# Tuning a minibinder against a helix-turn-helix protein

A phenylalanine at the end of one of the target's helices sits in the middle of this binding site, with a largely hydrophobic helical face on one side and an extended, partly acidic tail on the other. The target is a helix-turn-helix protein from Chitinophagaceae, and its partner is a 63-residue, three-helix minibinder.

Target sequence: MLRLVSQPSMDKEQKLILQKKLGARLQQLRESQKLALRELSYRCNLDHSKIGKIEKGRMNITLNTLFELSDALQVHPRDLFEFDVEPVVAVAVAE

Starting binder: SSEELEAQLASMSPEEKRQTGLLPILAYQYALGRQTGKGEAIYRAVVRILDEEMERYRRSKAQ

Here is the predicted structure of the unmutated complex.
């Protein structure tokens, strides 16, 4: 009964890891379209320095910023989530 | 699970969703579901939530 202790909850370190992974994926998508930072910045309200910091995982972003970047890249926001994560609570499920 | 995701989101105010909590939850759940191959319901829930929030965002821009 009391063994359902942990839902996936993300502490500060796990959120920082996701921030870095999101930034790396952003860079991958930008470079796959052969866009320089400045060229991407022309498509949104973020300057190229800020985009660079996001790509390096030095800036946390809001959901609105995610949408702004996905619009600028002409992708769905889910495409920025295409990276691997380590499960916080991994349970091998037998169906 | 998608049920756990829905329950977690139901406990969040709209402001919490926008400012502090929604993005990392969605990113983690989508990424985990995609890489394990067991996340179709979670994947679809994440996409649905993103579409809803994106529509709200676009509506707020289009005054």

That phenylalanine is F81, and the binder surrounds it with L26, A27 and Y30 from helix 2 and L50 from helix 3. Helix 2 continues along the target's tail, while helix 3 crosses target F67.

Every complex here is a computed model, so the structures and binding outcomes are predictions, not measurements. Each step makes substitutions in the running best, initially the starting binder.

## Step 1: A31W

Binder A31, in helix 2, tucks its methyl group against target F83 and V85. In the A31W variant, the binder's predicted hold on the target is far weaker.

The tryptophan touches target L18 and V85, the binder shifts, and its Y28 loses target V85 and V88. There is probably too little room for so large a ring. Alanine stays.

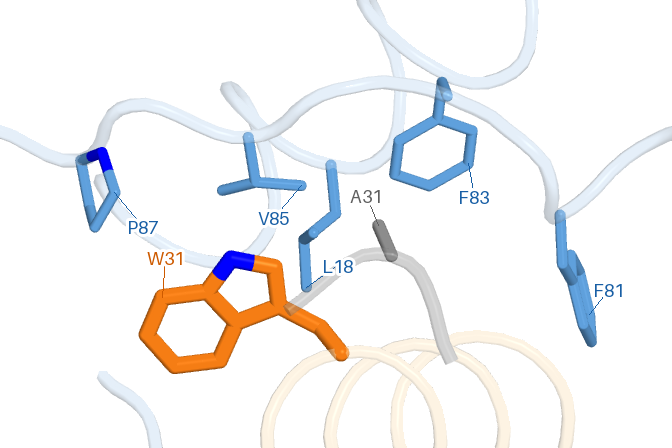
A31W near target L18, F83 and V85, with the old side chain in gray, the new one in orange and target residues in blue. In every panel, a dashed line is a polar contact in that particular model; the text follows the consensus of the predictions, so the two can differ.

## Step 2: Q8A+L50A

Binder Q8, in helix 1, has no consistent partner, while L50 nestles among target H76, P77, R78 and F81. Following Q8A+L50A, this binder is expected to bind much less tightly.

No reliable bound arrangement emerges, and the pair is dropped. A cavity left by the leucine is the natural suspect, although the two substitutions are not tested separately.

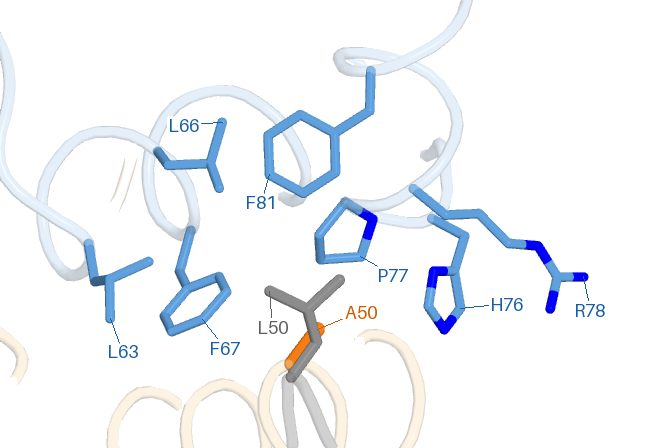
L50A with target H76, P77, R78 and F81.

## Step 3: Y57Q+R58K

On binder helix 3, Y57 lies against target N64 and F67, and R58 forms a salt bridge with target D71. Benchmarked against the running best, the Y57Q+R58K variant ranks lower for predicted binding.

Glutamine keeps the tyrosine's neighbors and adds a hydrogen bond to N64, but lysine finds no lasting partner. Losing the aromatic surface, the salt bridge or both may outweigh the new bond. Neither substitution is kept.

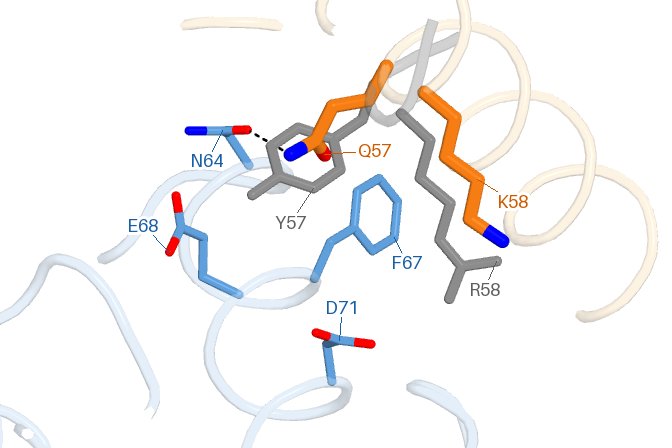
Y57Q+R58K beside target N64, F67, E68 and D71.

## Step 4: L26V

Binder L26, in helix 2, leans on target F81. The L26V variant is predicted to lose a great deal of affinity.

The binder can no longer be placed with confidence. Valine is still hydrophobic, but it is shorter and its beta-branched shape suits helices less well, so this position probably depends on leucine's particular fit. L26 stays.

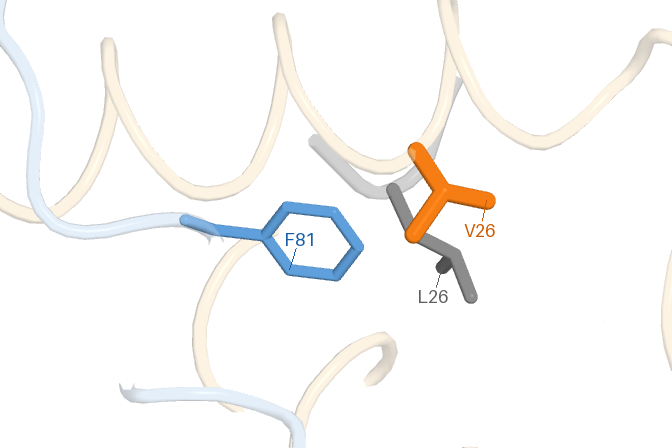
L26V next to target F81.

## Step 5: R34K+Y57W

Binder R34, in helix 2, touches target E82, hydrogen-bonds to the F83 backbone and pairs with D84. Binder Y57 rests on target N64 and F67. From what the model says, R34K+Y57W likely has little effect on binding.

Lysine pairs with E82 instead, and tryptophan spreads onto target E68 and D71. Binder K61 gains a salt bridge to E68 as R58 loses its own to D71. Gains and losses may cancel, and the running best is unchanged.

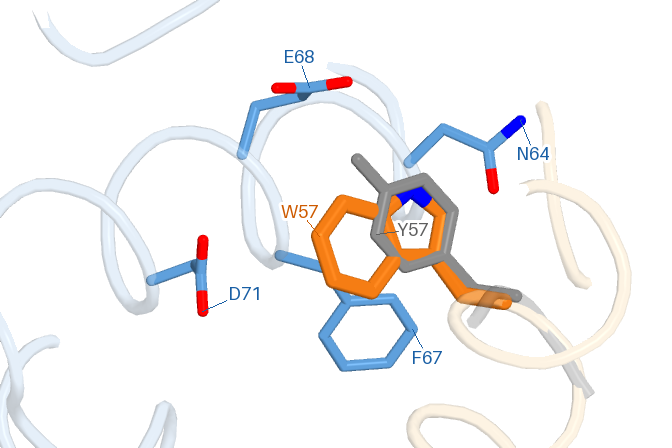
Y57W with target N64, F67, E68 and D71.

## Step 6: L26Y+Q35N

In binder helix 2, L26 meets target F81, while Q35 lies along target D84 and V85 and hydrogen-bonds to the V85 backbone. Computed affinity following L26Y+Q35N turns out far lower.

The binder shifts, with tyrosine meeting target L63 instead of F81 and asparagine losing touch with the tail. The ring may be too bulky, the amide too short, or both. The pair is discarded.

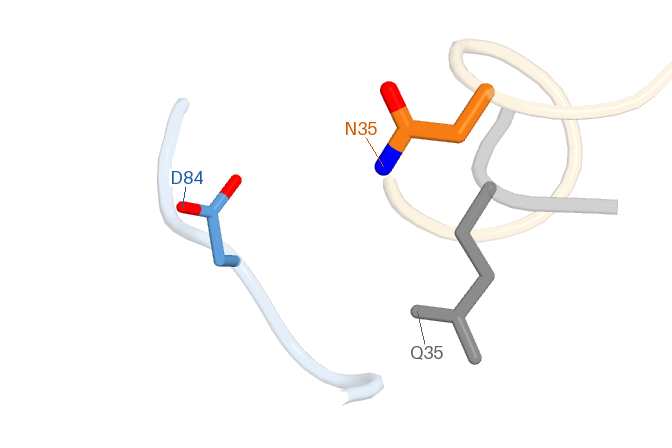
Q35N near target D84, with the old binder overlaid on the new pose.

## Step 7: L32V+L50A

Binder L32, in helix 2, covers target V85 and P87, and L50 fills the space by target H76, P77, R78 and F81. In the L32V+L50A variant, the modeled hold on the target is far weaker.

Again there is no trustworthy pose, and both leucines stay. The substitution shared with step 2 is L50A, which adds to the suspicion without clearing L32V.

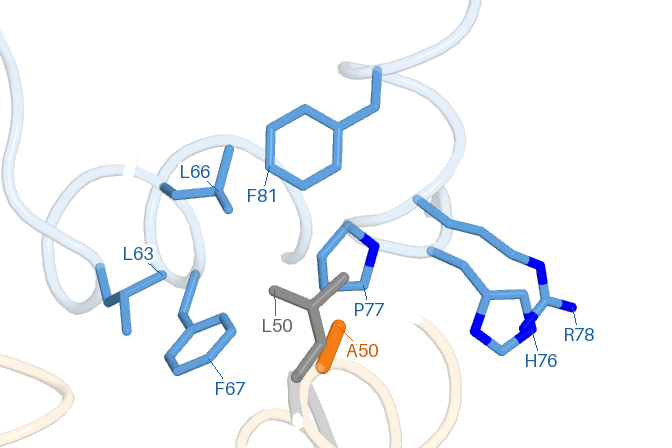
L50A amid target F67, H76, P77, R78 and F81.

## Step 8: Y43F+E53K

In binder helix 3, Y43 only grazes target R78, while E53 rests against target L63 and F67. Following Y43F+E53K, this binder is expected to bind about as tightly as the running best.

Phenylalanine makes no persistent contact, and lysine still lies on F67. Tolerance of a charge reversal suggests that position 53 contributes mainly through its carbon chain. The pair is not carried forward.

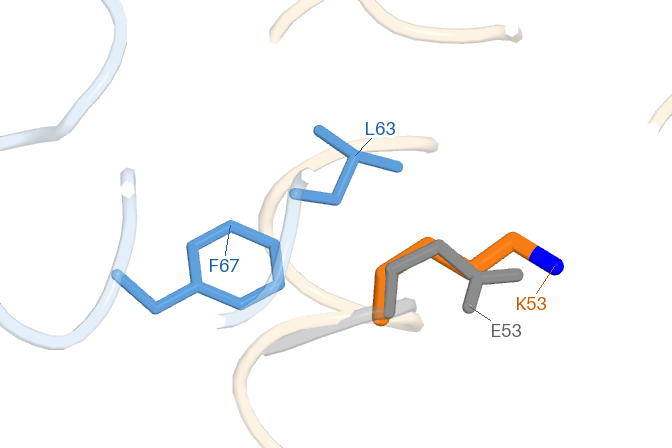
E53K beside target L63 and F67.

## Step 9: Q29A+Q35Y

Binder Q29, in helix 2, has no regular target contact, whereas Q35 touches target D84 and bonds to the V85 backbone. Set against the running best, Q29A+Q35Y ranks lower for predicted binding.

Tyrosine settles on target P87, the hydrogen bond disappears and the binder moves, taking its A31 off target F83. As in step 6, losing glutamine's grip on the backbone is a plausible cost, though not an isolated one. Both glutamines stay.

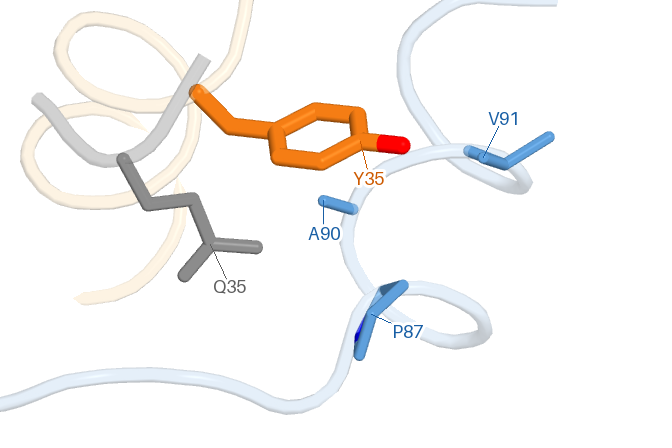
Q35Y near target P87, A90 and V91, with the old binder overlaid on the new pose.

## Step 10: Y30L+L50V

Binder Y30 and L50 converge on target R78 and F81 from neighboring helices, with L50 also touching H76 and P77. The Y30L+L50V variant is predicted to lose affinity sharply.

The model settles on no convincing complex. Both replacements are hydrophobic but smaller, so they may leave the space around F81 underfilled. Neither is kept.

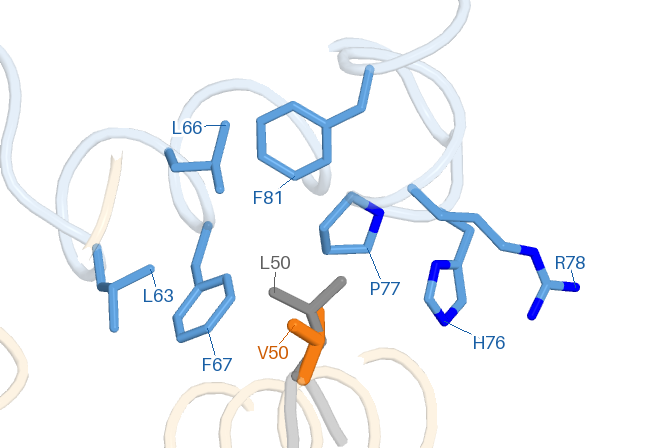
L50V with target H76, P77, R78 and F81.

## Step 11: I49T+M54R

In binder helix 3, I49 makes no sustained target contact, and M54 sits on target F67 and P77. From what the model says, I49T+M54R likely enhances binding.

Threonine stays off the interface, and arginine preserves methionine's packing. Target E68 gains a hydrogen bond from binder Y57 and a salt bridge from K61. Arginine may suit this spot by combining a long carbon stem with positive charge near an acidic patch, but threonine could contribute too. Both join the running best.

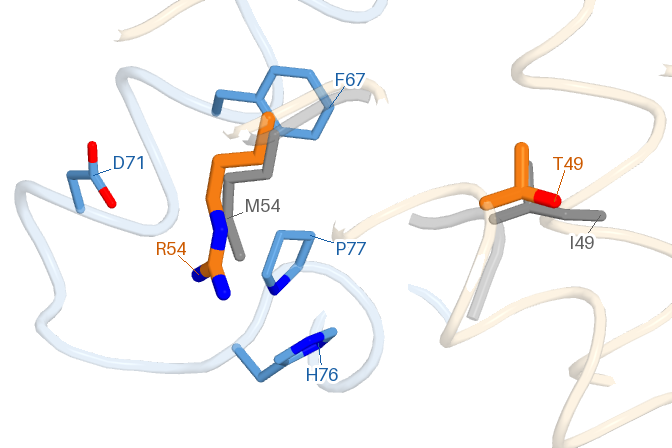
I49T+M54R with target F67, D71, H76 and P77.

## Step 12: L50D

Binder L50 still sits among target H76, P77, R78 and F81. Predicted affinity following L50D turns out far lower.

No dependable pose remains. This time the loss belongs to position 50 alone. Aspartate probably removes hydrophobic packing, as alanine and valine would, and adds a charge that is costly to bury even near R78. Leucine stays.

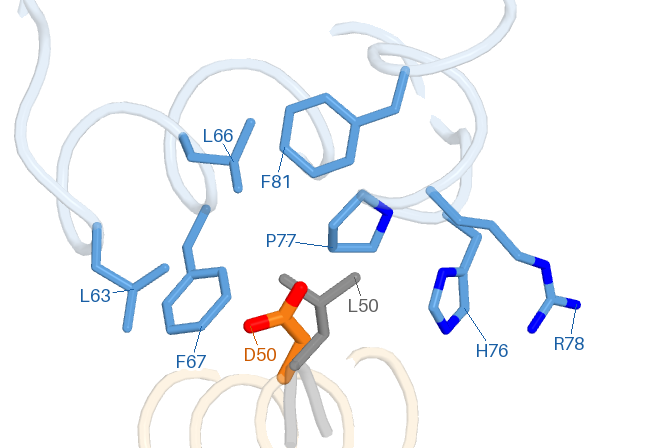
L50D among target H76, P77, R78 and F81.

## Step 13: Y28N+L32V

In binder helix 2, Y28 touches target M10, V85 and V88 and hydrogen-bonds to the V88 backbone, while L32 covers V85 and P87. In the Y28N+L32V variant, the computed hold on the target is weaker.

Asparagine retains only M10, and valine just brushes target L4 and V85. The shorter side chains seem to release much of the tail, and the pair is dropped.

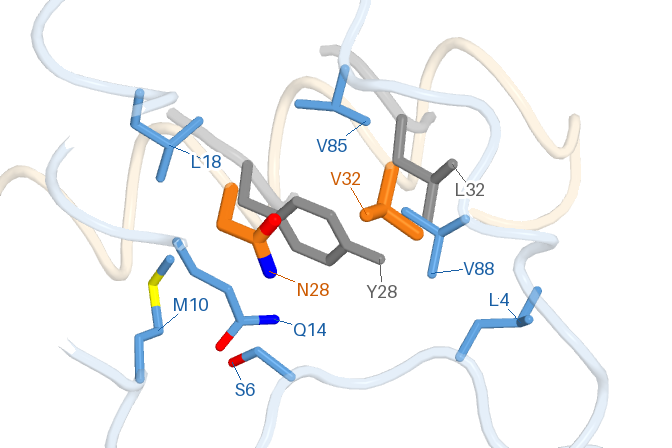
Y28N+L32V near target L4, M10, V85 and V88.

## Step 14: S1N

S1, at the binder's N-terminus, has no stable contact with the target. Following S1N, this binder is expected to bind more tightly.

Asparagine has no steady partner either, but binder Q19 now lies against target T62 and L63 and hydrogen-bonds to N64. That may account for the gain, though the contacts do not explain how position 1 brings it about. S1N is carried forward.

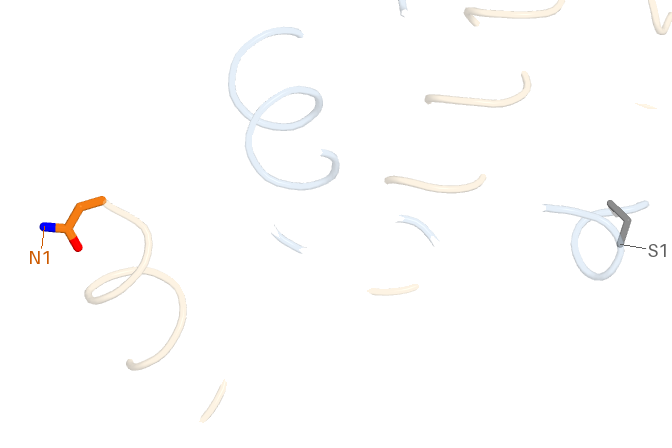
S1N, with the old binder overlaid on the new pose and no target residue near enough to draw.

## Step 15: I25K

Binder I25, in helix 2, makes only glancing contact with target M10. Benchmarked against the running best, I25K ranks far lower for predicted binding.

Lysine skims M10 just as lightly, yet binder Q19 loses target T62, L63 and N64. The local contact does not explain the drop; perhaps isoleucine supports the binder's own fold. I25 stays.

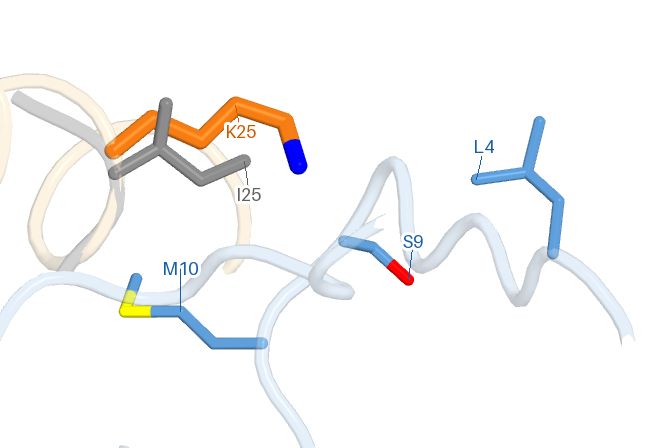
I25K near target L4, S9 and M10.

## Step 16: Q8G+A31E

In the running best, binder Q8 now touches target M59 and hydrogen-bonds to the side chain and backbone of N60. Binder A31 remains against target F83 and V85. The Q8G+A31E variant is predicted to lose much of its affinity.

Glycine gives up glutamine's contacts, glutamate brings a negative charge close to target D84, and binder Q19 disengages. Repulsion, crowding and a loosened helix 1 could all contribute. Neither substitution is kept.

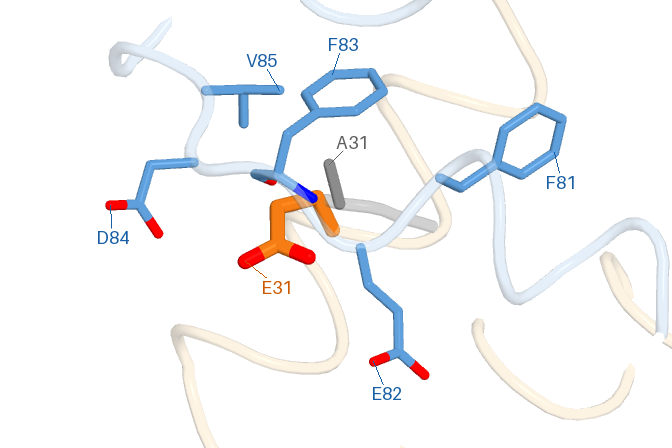
A31E beside target F83, D84 and V85.

## Step 17: Y28W+T49A

Binder Y28 contacts target M10, V85, P87 and V88, with a hydrogen bond to the V88 backbone, while binder T49 is off the interface. From what the model says, Y28W+T49A likely diminishes binding greatly.

Tryptophan keeps most of the packing and adds target Q14, but loses the hydrogen bond. Alanine finds no partner, and binder Q19 again lets go. Both replacements of Y28 lack its backbone bond, hinting that the hydroxyl matters, though neither is tested alone. The running best stands.

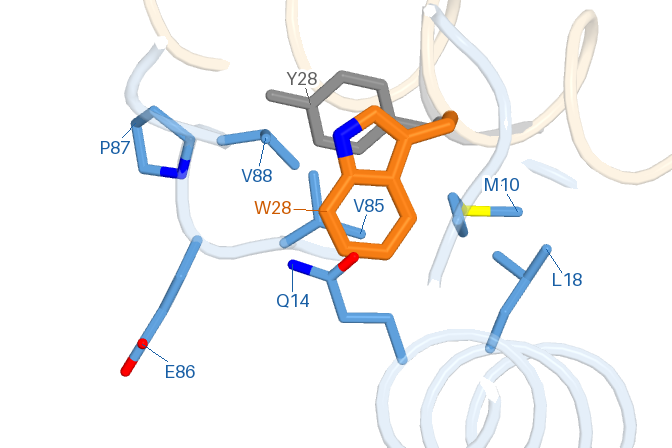
Y28W with target M10, Q14, V85 and V88.

## Step 18: L9E+P24A

Binder L9, in helix 1, touches target N60, and P24, in helix 2, rests on target M10 and K15. Modeled affinity following L9E+P24A turns out higher.

Glutamate forms a salt bridge with K15, while alanine only grazes target M10 and L18. Binder E4 also pairs with target R58, and binder M12 and T20 reach N60. An acidic helix 1 plausibly suits this basic patch, and removing proline may relax helix 2. Both substitutions are kept, with their shares of the gain unknown.

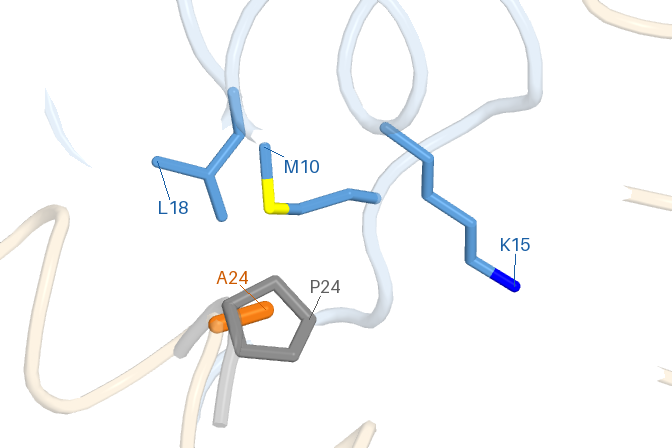
P24A near target M10, K15 and L18.

## The final design

The overall best carries S1N+L9E+P24A+I49T+M54R and ranks far above the starting binder for predicted binding, with a confidently modeled interface.

Final binder: NSEELEAQEASMSPEEKRQTGLLAILAYQYALGRQTGKGEAIYRAVVRTLDEERERYRRSKAQ

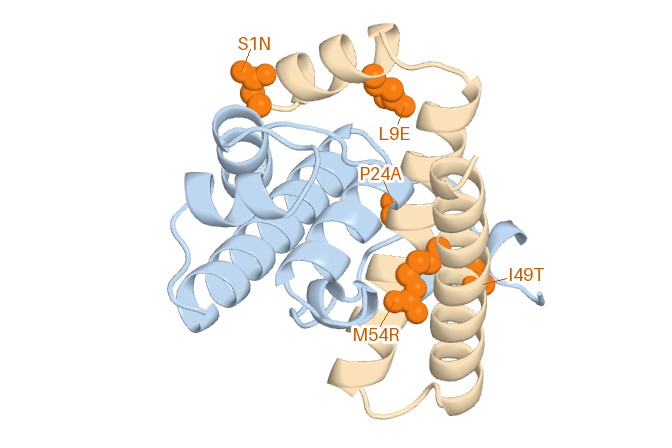
The final complex, with the target in pale blue, the binder in pale orange and side chains that differ from the start as orange spheres.

## What this target wants

The predictions favor a closely fitted hydrophobic center around target F81. Leucines at binder positions 26 and 50 have the clearest support, since a single substitution at either is very costly. Binder A27 and Y30 complete that cluster, with L22 and L23 covering target L63 nearby.

Along the target's tail, the models favor a small residue at binder position 31. Paired substitutions also point, less firmly, to leucine at 32 and to tyrosine at 28 and glutamine at 35, which both hydrogen-bond to the tail's backbone.

At the edges, the favored design matches charges. Binder E4, E6 and E9 face target R58, K12 and K15, while binder R58 and K61 face target D71 and E68. A long side chain at 54 and an aromatic one at 57 cover target F67, and binder Q8 and Q19 supply hydrogen bonds to target N60 and N64.

The predictions argue against shrinking the central leucines, placing an acid at 50, putting bulk or probably negative charge at 31, and swapping the isoleucine at 25 for lysine, however little it touches the target.